Side-chain substitutions in a nanobody against a YokE-like PH domain

Target, a YokE-like PH domain-containing protein from Poribacteria bacterium: MTGSSMAAEFDRLPSKIKQLAEDLLFDESVRFCAIGGLFQPDFIILTTQRLLVLTEQIIGNLMYTTNRCNLEFEQIIQIDIDRTLWQKFTNQACLKIETSGVVYFVKGLSLGDAKQIITLVLASRP

Starting binder, a nanobody of 118 residues: EVQLVESGGGLVQAGGSLRLSCAASGSTFSNSFLRWYRQAPGKQRELVASITSSGSPKYVDSVKGRFTISRDNAENTLYLQMNSLKPEDTAVYYCWDRDTFILDLKYWGQGTQVTVSS

Modelled complex:
């Protein structure tokens, strides 16, 4: 029994998030999903080709779903777990994702989910 | 406000070609995911092709090798070059624009009719 696969199934995501992700994913198969975020949820969707992170964000006085990152595996130079003392105490992890232009941080993940994402990304890079 | 206007449809014989255009106004076009959809009478609207903001195209299997999607960000125009047309390509063709950052923002055109006769 893997707790991360139970927590990350694509069909369990809110229907709005599923629809928006499907619109962004042409013919890709979803391999893993996770929910992160510190104050508002980040929805992490890992496919056969990319790492997608959607988040809810207030712009003006309205709540929108925004594309925090959309990275094909070949764009990812390095992906690591970064944990502060506070995150170790709360059993949280932060993914640090390095690309040629930008470094992305995905916070508020369980350690198990963070490790699974890293494993799958590294297995999918050429 | 954002408006998408398709053109270039018409009647063509099987084996023929058409080029569809979708002119956009009011959109941050260069930052959009763009798609062509089609809807035949009595059928659900279906995806035909998509193109990323950086110009990377994808196609459904039924049109690969026959259709070419492209975009001209300077002219705010999406294109669909349709070659080797078949009667089953008969449909109303719609362009579709979704903002790449604020995903709630999506827009449809009014559609243009393509009719392919035997």
């Amino acid at each position: 029994m893997t707790g991360s696969s139970m927590a990350a199934e694509f069909d369990r995501l809110p229907s709005k998030i599923k629809q928006l992700a499907e619109d962004l994913l042409f013919d890709e198969s979803v391999r893993f999903c996770a929910i992160g975020g510190l104050f508002q949820p980040d929805f992490i969707i890992l496919t056969t080709q990319r790492l997608l992170v959607l988040t809810e964000q207030i712009i003006g006085n309205l709540m929108y779903t925004t594309n925090r990152c959309n990275l094909e595996f070949e764009q990812i130079i390095q992906i690591d777990i970064d944990r502060t003392l506070w995150q170790k105490f709360t059993n949280q992890a932060c993914l640090k994702i390095e690309t040629s232009g930008v470094v992305y941080f995905v916070k508020g993940l369980s350690l198990g989910d963070a490790k699974q994402i890293i494993t799958l990304v590294l297995a999918s890079r050429p | 406000e954002v408006q998408l206007v398709e053109s270039g449809g018409g009647l063509v014989q099987a084996g023929g070609s058409l080029r569809l255009s979708c002119a956009a106004s009011g959109s941050t076009f260069s930052n959009s995911f763009l798609r062509w959809y089609r809807q035949a009478p009595g059928k659900q609207r279906e995806l035909v092709a998509s193109i990323t903001s950086s110009g990377s195209p994808k196609y459904v299997d039924s049109v690969k090798g026959r259709f070419t999607i492209s975009r001209d960000n300077a002219e705010n125009t999406l294109y669909l070059q349709m070659n080797s047309l078949k009667p089953e390509d008969t449909a109303v063709y719609y362009c579709w624009d979704r903002d790449t950052f604020i995903l709630d923002l999506k827009y449809w055109g009014q559609g243009t009719q393509v009719t392919v006769s035997s």

The site on the target comprised helical residues Lys16, Gln19, Leu20 and Asp23 to Leu25, loop residues Phe26 to Glu28 and Gln49, and strand residues Arg50, Leu54, Gln57, Ile59 and Tyr64 to Asn67. The binder's CDR3 lay along that last stretch, its CDR1 met target Asp23 and Leu24, and its CDR2 met target Phe26. Numbering is sequential along each chain and follows no antibody scheme.

Every structure and binding outcome here was computed, and none was measured. Each step put substitutions into the running best binder, and they were carried forward only where stated.

The first step was p.Phe101Tyr + p.Leu103Tyr + p.Asp104Glu, all in CDR3. Phe101 had rested on target Thr66, Leu103 had nestled among target Leu20, Leu24, Leu54 and Thr65 to Asn67, and Asp104 had formed a salt bridge with target Lys16. The prediction flagged the variant as probably looser than the running best. No reliable pose emerged. Tyrosine may have been too large for the leucine's niche, though the three substitutions could not be separated.

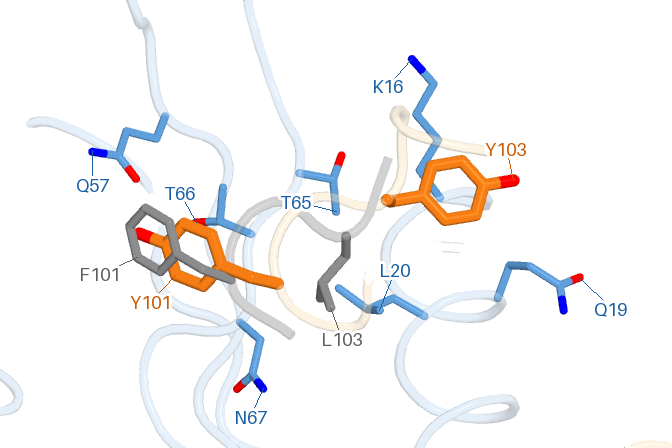
Binder p.Leu103Tyr and p.Phe101Tyr near target Leu20 and Thr65 to Asn67, with old side chains gray, new ones orange and target residues blue. Here and below, any dashes link polar atoms that lie close in one sampled model; some don't hold up in repeat predictions, and the text doesn't count them.

Next came p.Ser50Gln in CDR2, where serine had touched target Phe26. The binder bearing it was predicted to stick better than the running best, and it was carried forward. Gln50 kept that contact, binder Val60 also reached Phe26, and binder Arg35 gained a hydrogen bond to the target's Leu24 backbone. Binder Lys58 left the like charge of target Arg50 and paired with target Glu72. The longer side chain probably helped this face settle around the aromatic ring.

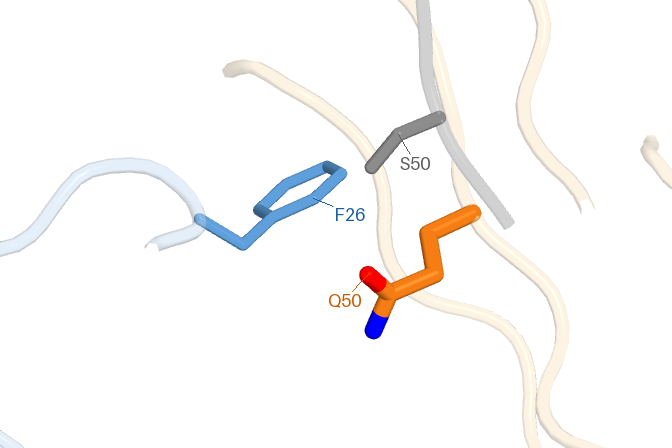
Binder p.Ser50Gln beside target Phe26.

The third step was p.Arg35Tyr + p.Trp96Lys + p.Lys106His. Arg35 in CDR1 had hydrogen-bonded to the target backbone from Asp23 to Leu25. In CDR3, Trp96 had only grazed target Asp23, while Lys106 had formed a salt bridge with it. This variant probably bound more strongly, by the computation, and became the running best. Lys96 now supplied that salt bridge, and His106 had no lasting contact. Tyr35, framework Tyr37 and Gln50 all hydrogen-bonded to Asp23, the last through the target's backbone. Surrounding the aspartate with donors and a positive charge plausibly helped, but no single substitution could be credited.

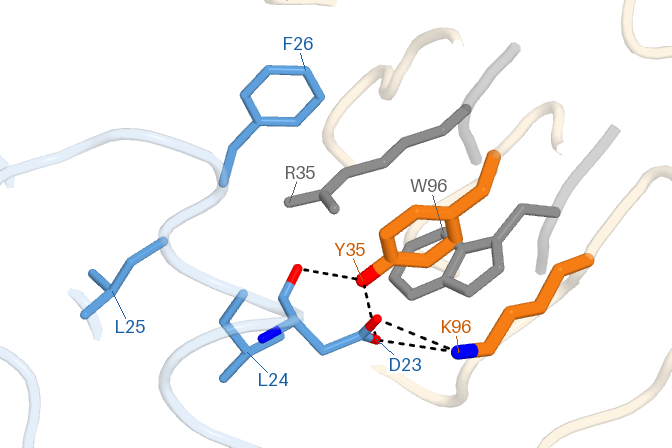
Binder p.Arg35Tyr and p.Trp96Lys near target Asp23 to Phe26.

In p.Tyr59Phe + p.Ile102Tyr + p.Leu103Asp, the old CDR2 tyrosine had brushed target Phe26, the isoleucine had lain against target Ile59 and Tyr64, and the leucine had filled its niche. The model pointed to a large affinity loss and could not place the binder with confidence. Burying a carboxylate among target leucines would be costly, making Asp103 a reasonable suspect.

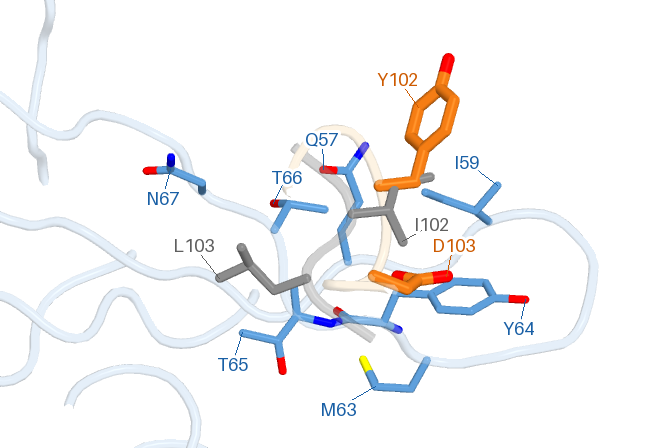
Binder p.Leu103Asp and p.Ile102Tyr, overlaid on the earlier pose, near target Ile59 and Tyr64 to Asn67.

The fifth step was p.Tyr35Arg + p.Thr100Leu + p.Asp104Leu. Tyr35 had bonded to target Asp23, and Thr100 through its backbone to target Asn67. Asp104 had engaged target Lys16, Tyr64 and the Thr65 backbone. The variant was flagged as probably far looser than the running best, with no dependable modelled pose. Leucine at 104 could not form a salt bridge, which may have contributed.

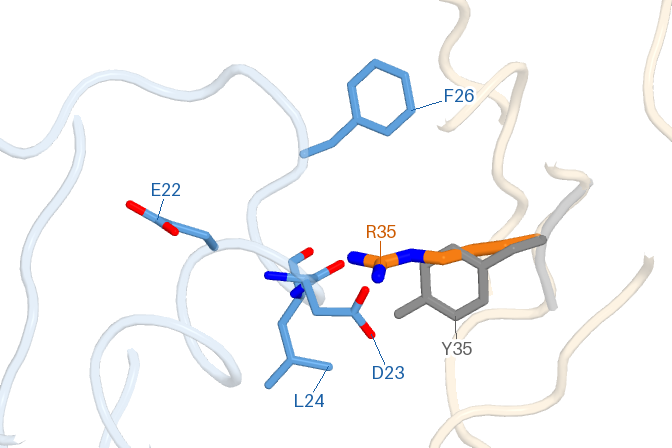
Binder p.Tyr35Arg, overlaid on the earlier pose, near target Glu22 to Leu24 and Phe26.

Then p.Tyr35Trp + p.Lys96Arg + p.Asp104Phe replaced two partners of target Asp23 and the partner of target Lys16. This binder was expected to stick far worse than the running best. Its placement was uncertain, so contacts offered no explanation, although losing the acid at 104 and adding bulk at 35 were both candidates.

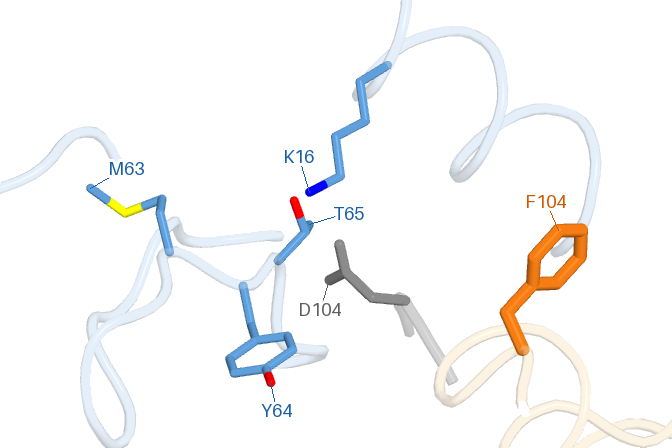
Binder p.Asp104Phe, overlaid on the earlier pose, near target Lys16 and Met63 to Thr65.

The seventh step, p.Phe101Asn, changed a residue whose ring lay on target Thr66 and whose backbone bonded to that of target Asn67. The variant was predicted to bind less strongly. Asn101 kept the backbone bond but lost the packing, while binder Leu103 slipped from target Thr66 and Asn67, and binder Tyr35 lost a hydrogen bond to target Asp23. The ring apparently both covered the strand and steadied its neighbors.

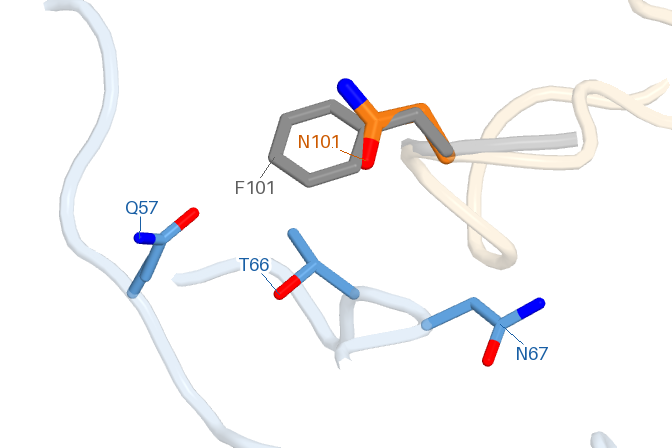
Binder p.Phe101Asn near target Gln57, Thr66 and Asn67.

The substitutions p.Tyr35Met + p.Arg98Leu + p.Phe101Tyr removed Tyr35's hydrogen bonds and Arg98's salt bridge to target Asp23, and altered the ring over target Thr66. The computed verdict was a large drop in affinity, without a trustworthy pose. Taking two polar partners from the aspartate at once may have mattered, as may the added hydroxyl at 101.

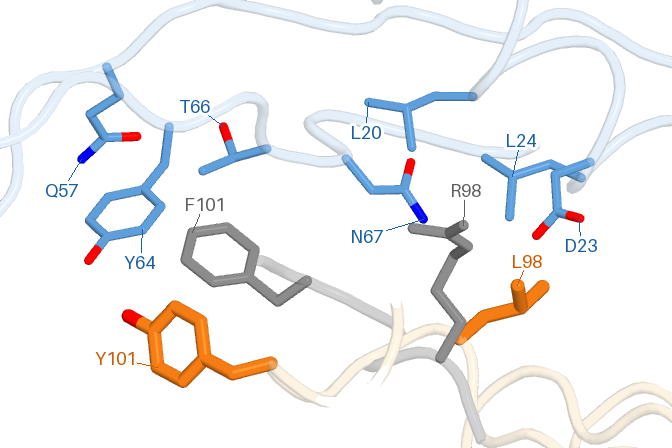
Binder p.Phe101Tyr and p.Arg98Leu, overlaid on the earlier pose, near target Asp23, Leu24, Thr66 and Asn67.

The ninth step was p.Lys58Arg in CDR2. The lysine had leaned on target Phe26 and paired with target Glu28, close to the like charge of target Arg50. The prediction was probably indistinguishable from the running best, which stayed in place. Arginine kept all three relationships and added hydrogen bonds to the target backbone at Leu24 and Leu25. Either base seemed to suit this spot, and the extra bonds brought no evident gain.

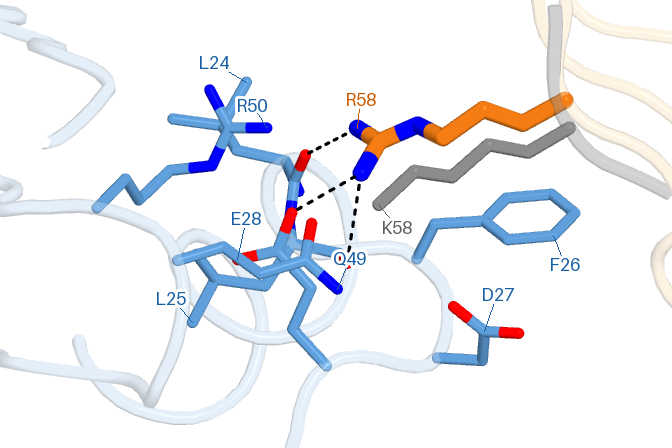
Binder p.Lys58Arg near target Leu24 to Glu28 and Arg50.

With p.Lys96Trp + p.Phe101Val + p.Leu103Val, the step replaced the lysine paired with target Asp23, the ring on target Thr66 and the leucine reaching target Leu20, Leu24 and Leu54. The binder was modelled as sticking far worse than the running best, and no pose was convincing. Besides the lost charge, the shorter valines may have left gaps along the strand.

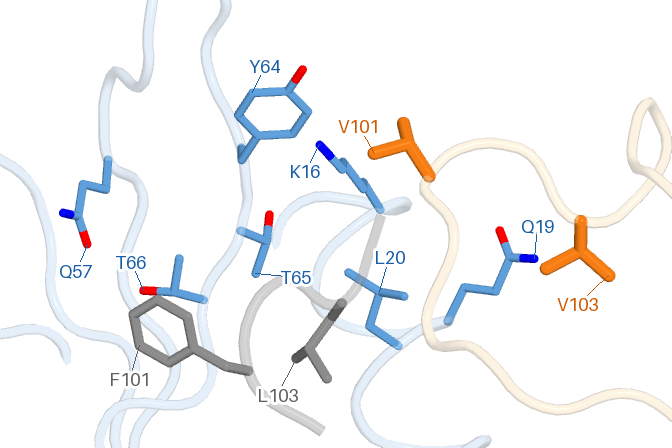
Binder p.Leu103Val and p.Phe101Val, overlaid on the earlier pose, near target Leu20 and Tyr64 to Thr66.

The eleventh step applied p.Lys96Arg alone to that same partner of target Asp23. The variant was expected to bind about as strongly and was not kept. Arg96 preserved the salt bridge, although binder Tyr35 and Tyr37 each lost a hydrogen bond to the aspartate. Positive charge seemed more important than its exact shape, and this substitution alone did not explain the sixth step.

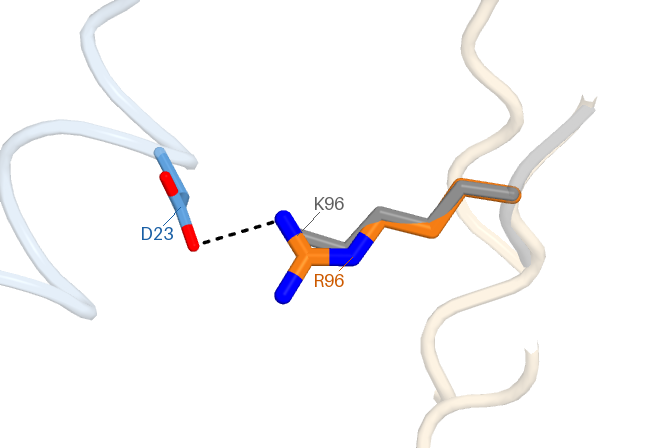
Binder p.Lys96Arg beside target Asp23.

Next, p.Phe33Thr replaced the CDR1 ring that had rested on target Leu24. The model flagged a possible affinity loss. Thr33 made no persistent contact with the target, suggesting that a short, partly polar side chain could not cover the leucine.

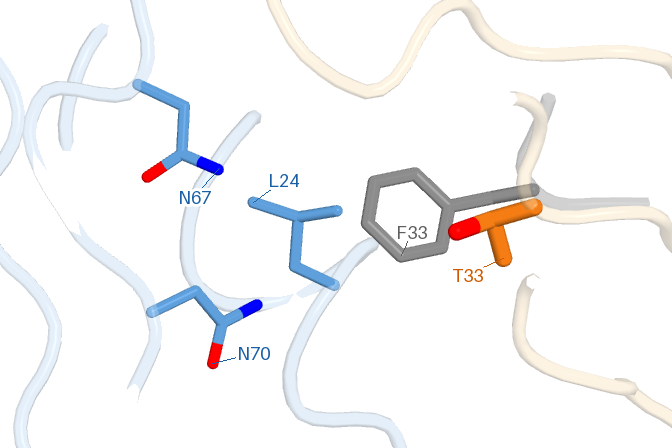
Binder p.Phe33Thr near target Leu24, Asn67 and Asn70.

The thirteenth step was p.Arg98Glu + p.Phe101Trp + p.Ile102Leu. Arg98 had paired with target Asp23, Phe101 had covered target Thr66, and Ile102 had met target Ile59 and Tyr64. The prediction came out probably far looser than the running best, with the pose unresolved. Glutamate could have repelled the aspartate, though the two changes in shape may also have hurt.

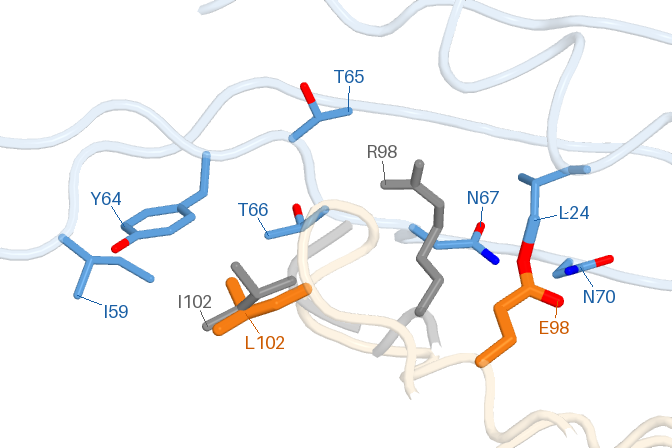
Binder p.Ile102Leu and p.Arg98Glu near target Leu24, Ile59 and Tyr64 to Asn67.

Then came p.Phe33Leu + p.Tyr35Leu + p.Lys58Arg. Phe33 had touched target Leu24, Tyr35 had bonded to target Asp23, and Lys58 had met target Phe26 and Glu28. The binder bearing these was predicted to stick better than the running best, and all three were carried forward. Leu33 touched both Asp23 and Leu24, Leu35 and binder Lys96 packed against Asp23, and Arg58 formed salt bridges with both target Asp27 and Glu28. Binder Leu103 lost its packing on target Thr65 and Thr66. Since Arg58 alone had made little difference, the leucines may have fitted the helix more closely, or the three may have worked together.

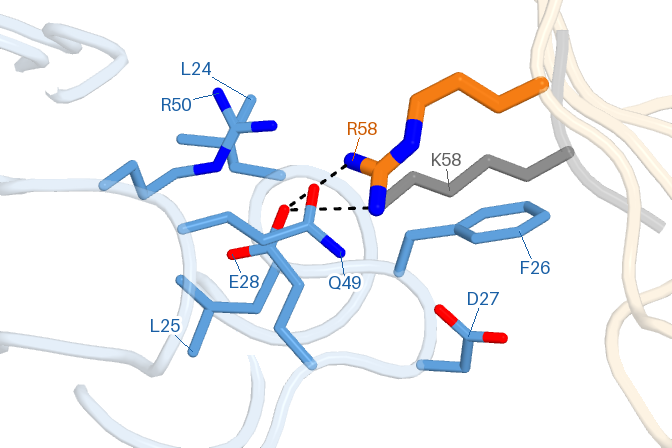
Binder p.Lys58Arg near target Phe26, Asp27, Glu28 and Arg50.

The fifteenth step was p.Arg98Leu, at a residue that both packed against target Asp23 and formed a salt bridge with it. The variant probably bound as strongly, according to the model, and was not adopted. Leu98 retained the packing without the charge, while binder Leu33 lost touch with Asp23 and binder Leu103 with target Asn67. This salt bridge appeared dispensable, perhaps because binder Lys96 already supplied one.

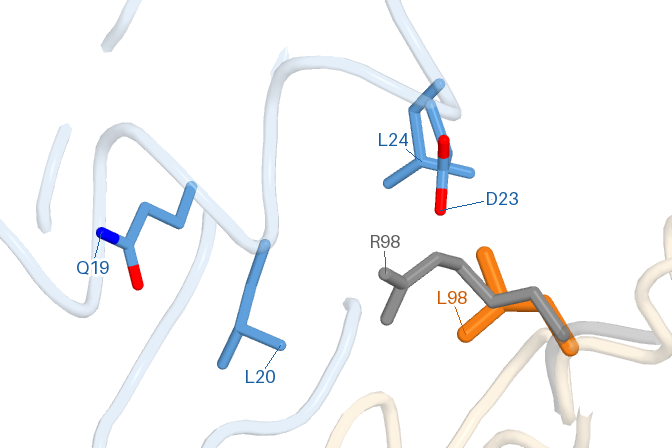
Binder p.Arg98Leu near target Gln19, Leu20, Asp23 and Leu24.

In p.Tyr59Phe + p.Arg98Lys + p.Leu103Ser, the old residues had respectively skimmed target Phe26, paired with target Asp23 and occupied the leucine-lined niche. A large affinity loss was predicted. The binder adopted a different pose, with Lys98 paired to target Asp80, Ser103 bonded backbone to backbone with target Ile81, and Phe59 making no stable contact. Losing the hydrophobic anchor at 103 may have released it from the original site.

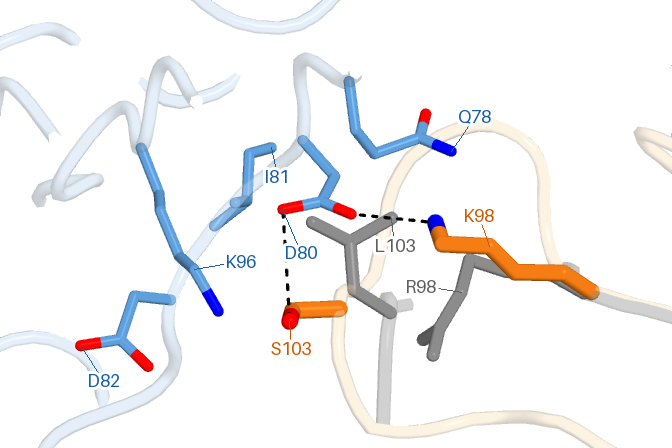
Binder p.Leu103Ser and p.Arg98Lys near target Asp80 and Ile81, with the old binder overlaid on the new pose.

The seventeenth step was p.Leu33Ser + p.Tyr59Phe + p.Phe101Pro. Leu33 had covered target Asp23 and Leu24, Tyr59 had skimmed target Phe26, and Phe101 had met target Thr66 and Asn67. The computation flagged it as probably much looser than the running best and gave no credible pose. Serine offered little hydrophobic surface, and proline, lacking a backbone NH, could have disrupted the pairing with the target strand.

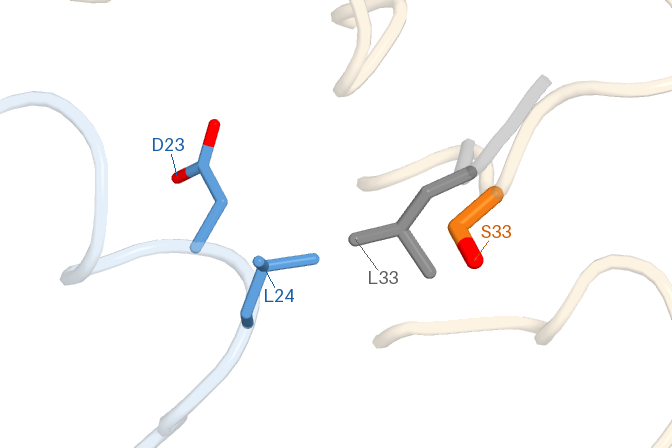
Binder p.Leu33Ser, overlaid on the earlier pose, near target Asp23 and Leu24.

The substitutions p.Lys96Glu + p.Phe101Asn + p.Leu103Trp changed the lysine at target Asp23, the ring on target Thr66 and the leucine in the niche. This binder was predicted to stick far worse than the running best and could not be reliably positioned. Asn101 had already been unfavorable alone, and charge repulsion at 96 and crowding at 103 plausibly added to the cost.

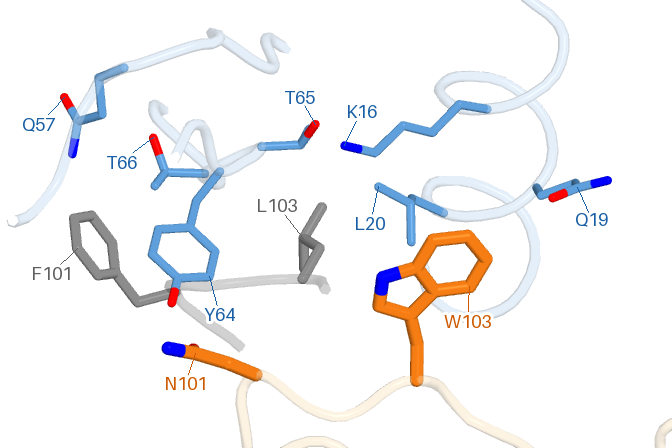
Binder p.Leu103Trp and p.Phe101Asn, overlaid on the earlier pose, near target Leu20 and Tyr64 to Thr66.

The best design overall came from the fourteenth step and carried p.Phe33Leu + p.Arg35Leu + p.Ser50Gln + p.Lys58Arg + p.Trp96Lys + p.Lys106His relative to the start. It was predicted to bind far better than the starting nanobody, with a moderately confident interface.

Final binder: EVQLVESGGGLVQAGGSLRLSCAASGSTFSNSLLLWYRQAPGKQRELVAQITSSGSPRYVDSVKGRFTISRDNAENTLYLQMNSLKPEDTAVYYCKDRDTFILDLHYWGQGTQVTVSS

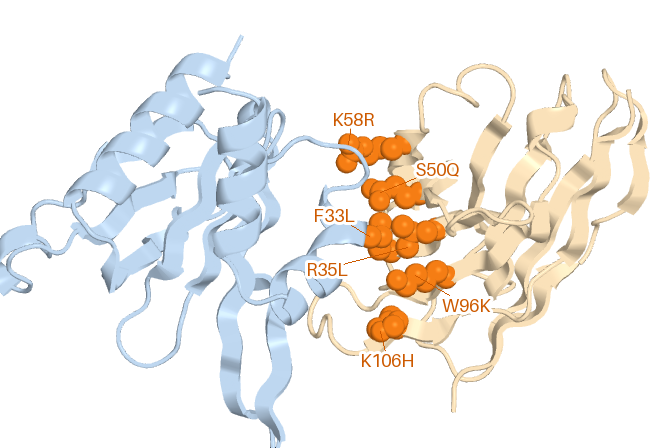
The final complex, with the target pale blue, the binder pale orange and side chains differing from the start as orange spheres.

The predictions favored keeping binder residues 100 to 104 against the target strand, with Phe101 over Thr66, Ile102 against Ile59 and Tyr64, Leu103 among the target leucines, and Asp104 beside Lys16. Every variant altering 101 to 104 fared worse, although only position 101 was tested alone. Around target Asp23 and Leu24, they favored lysine or arginine at binder 96, hydrogen bonds from Tyr37 and Gln50, and leucines at 33 and 35, while 98 tolerated arginine or leucine. Target Phe26 was best served by Gln50 alongside framework Leu47 and Val60, and the adjoining acidic loop by a basic residue at 58. The predictions argued against small polar residues at 33 or 101 and, less directly, against acids at 96 or 98, losing the acid at 104, or changing the size or polarity of Leu103.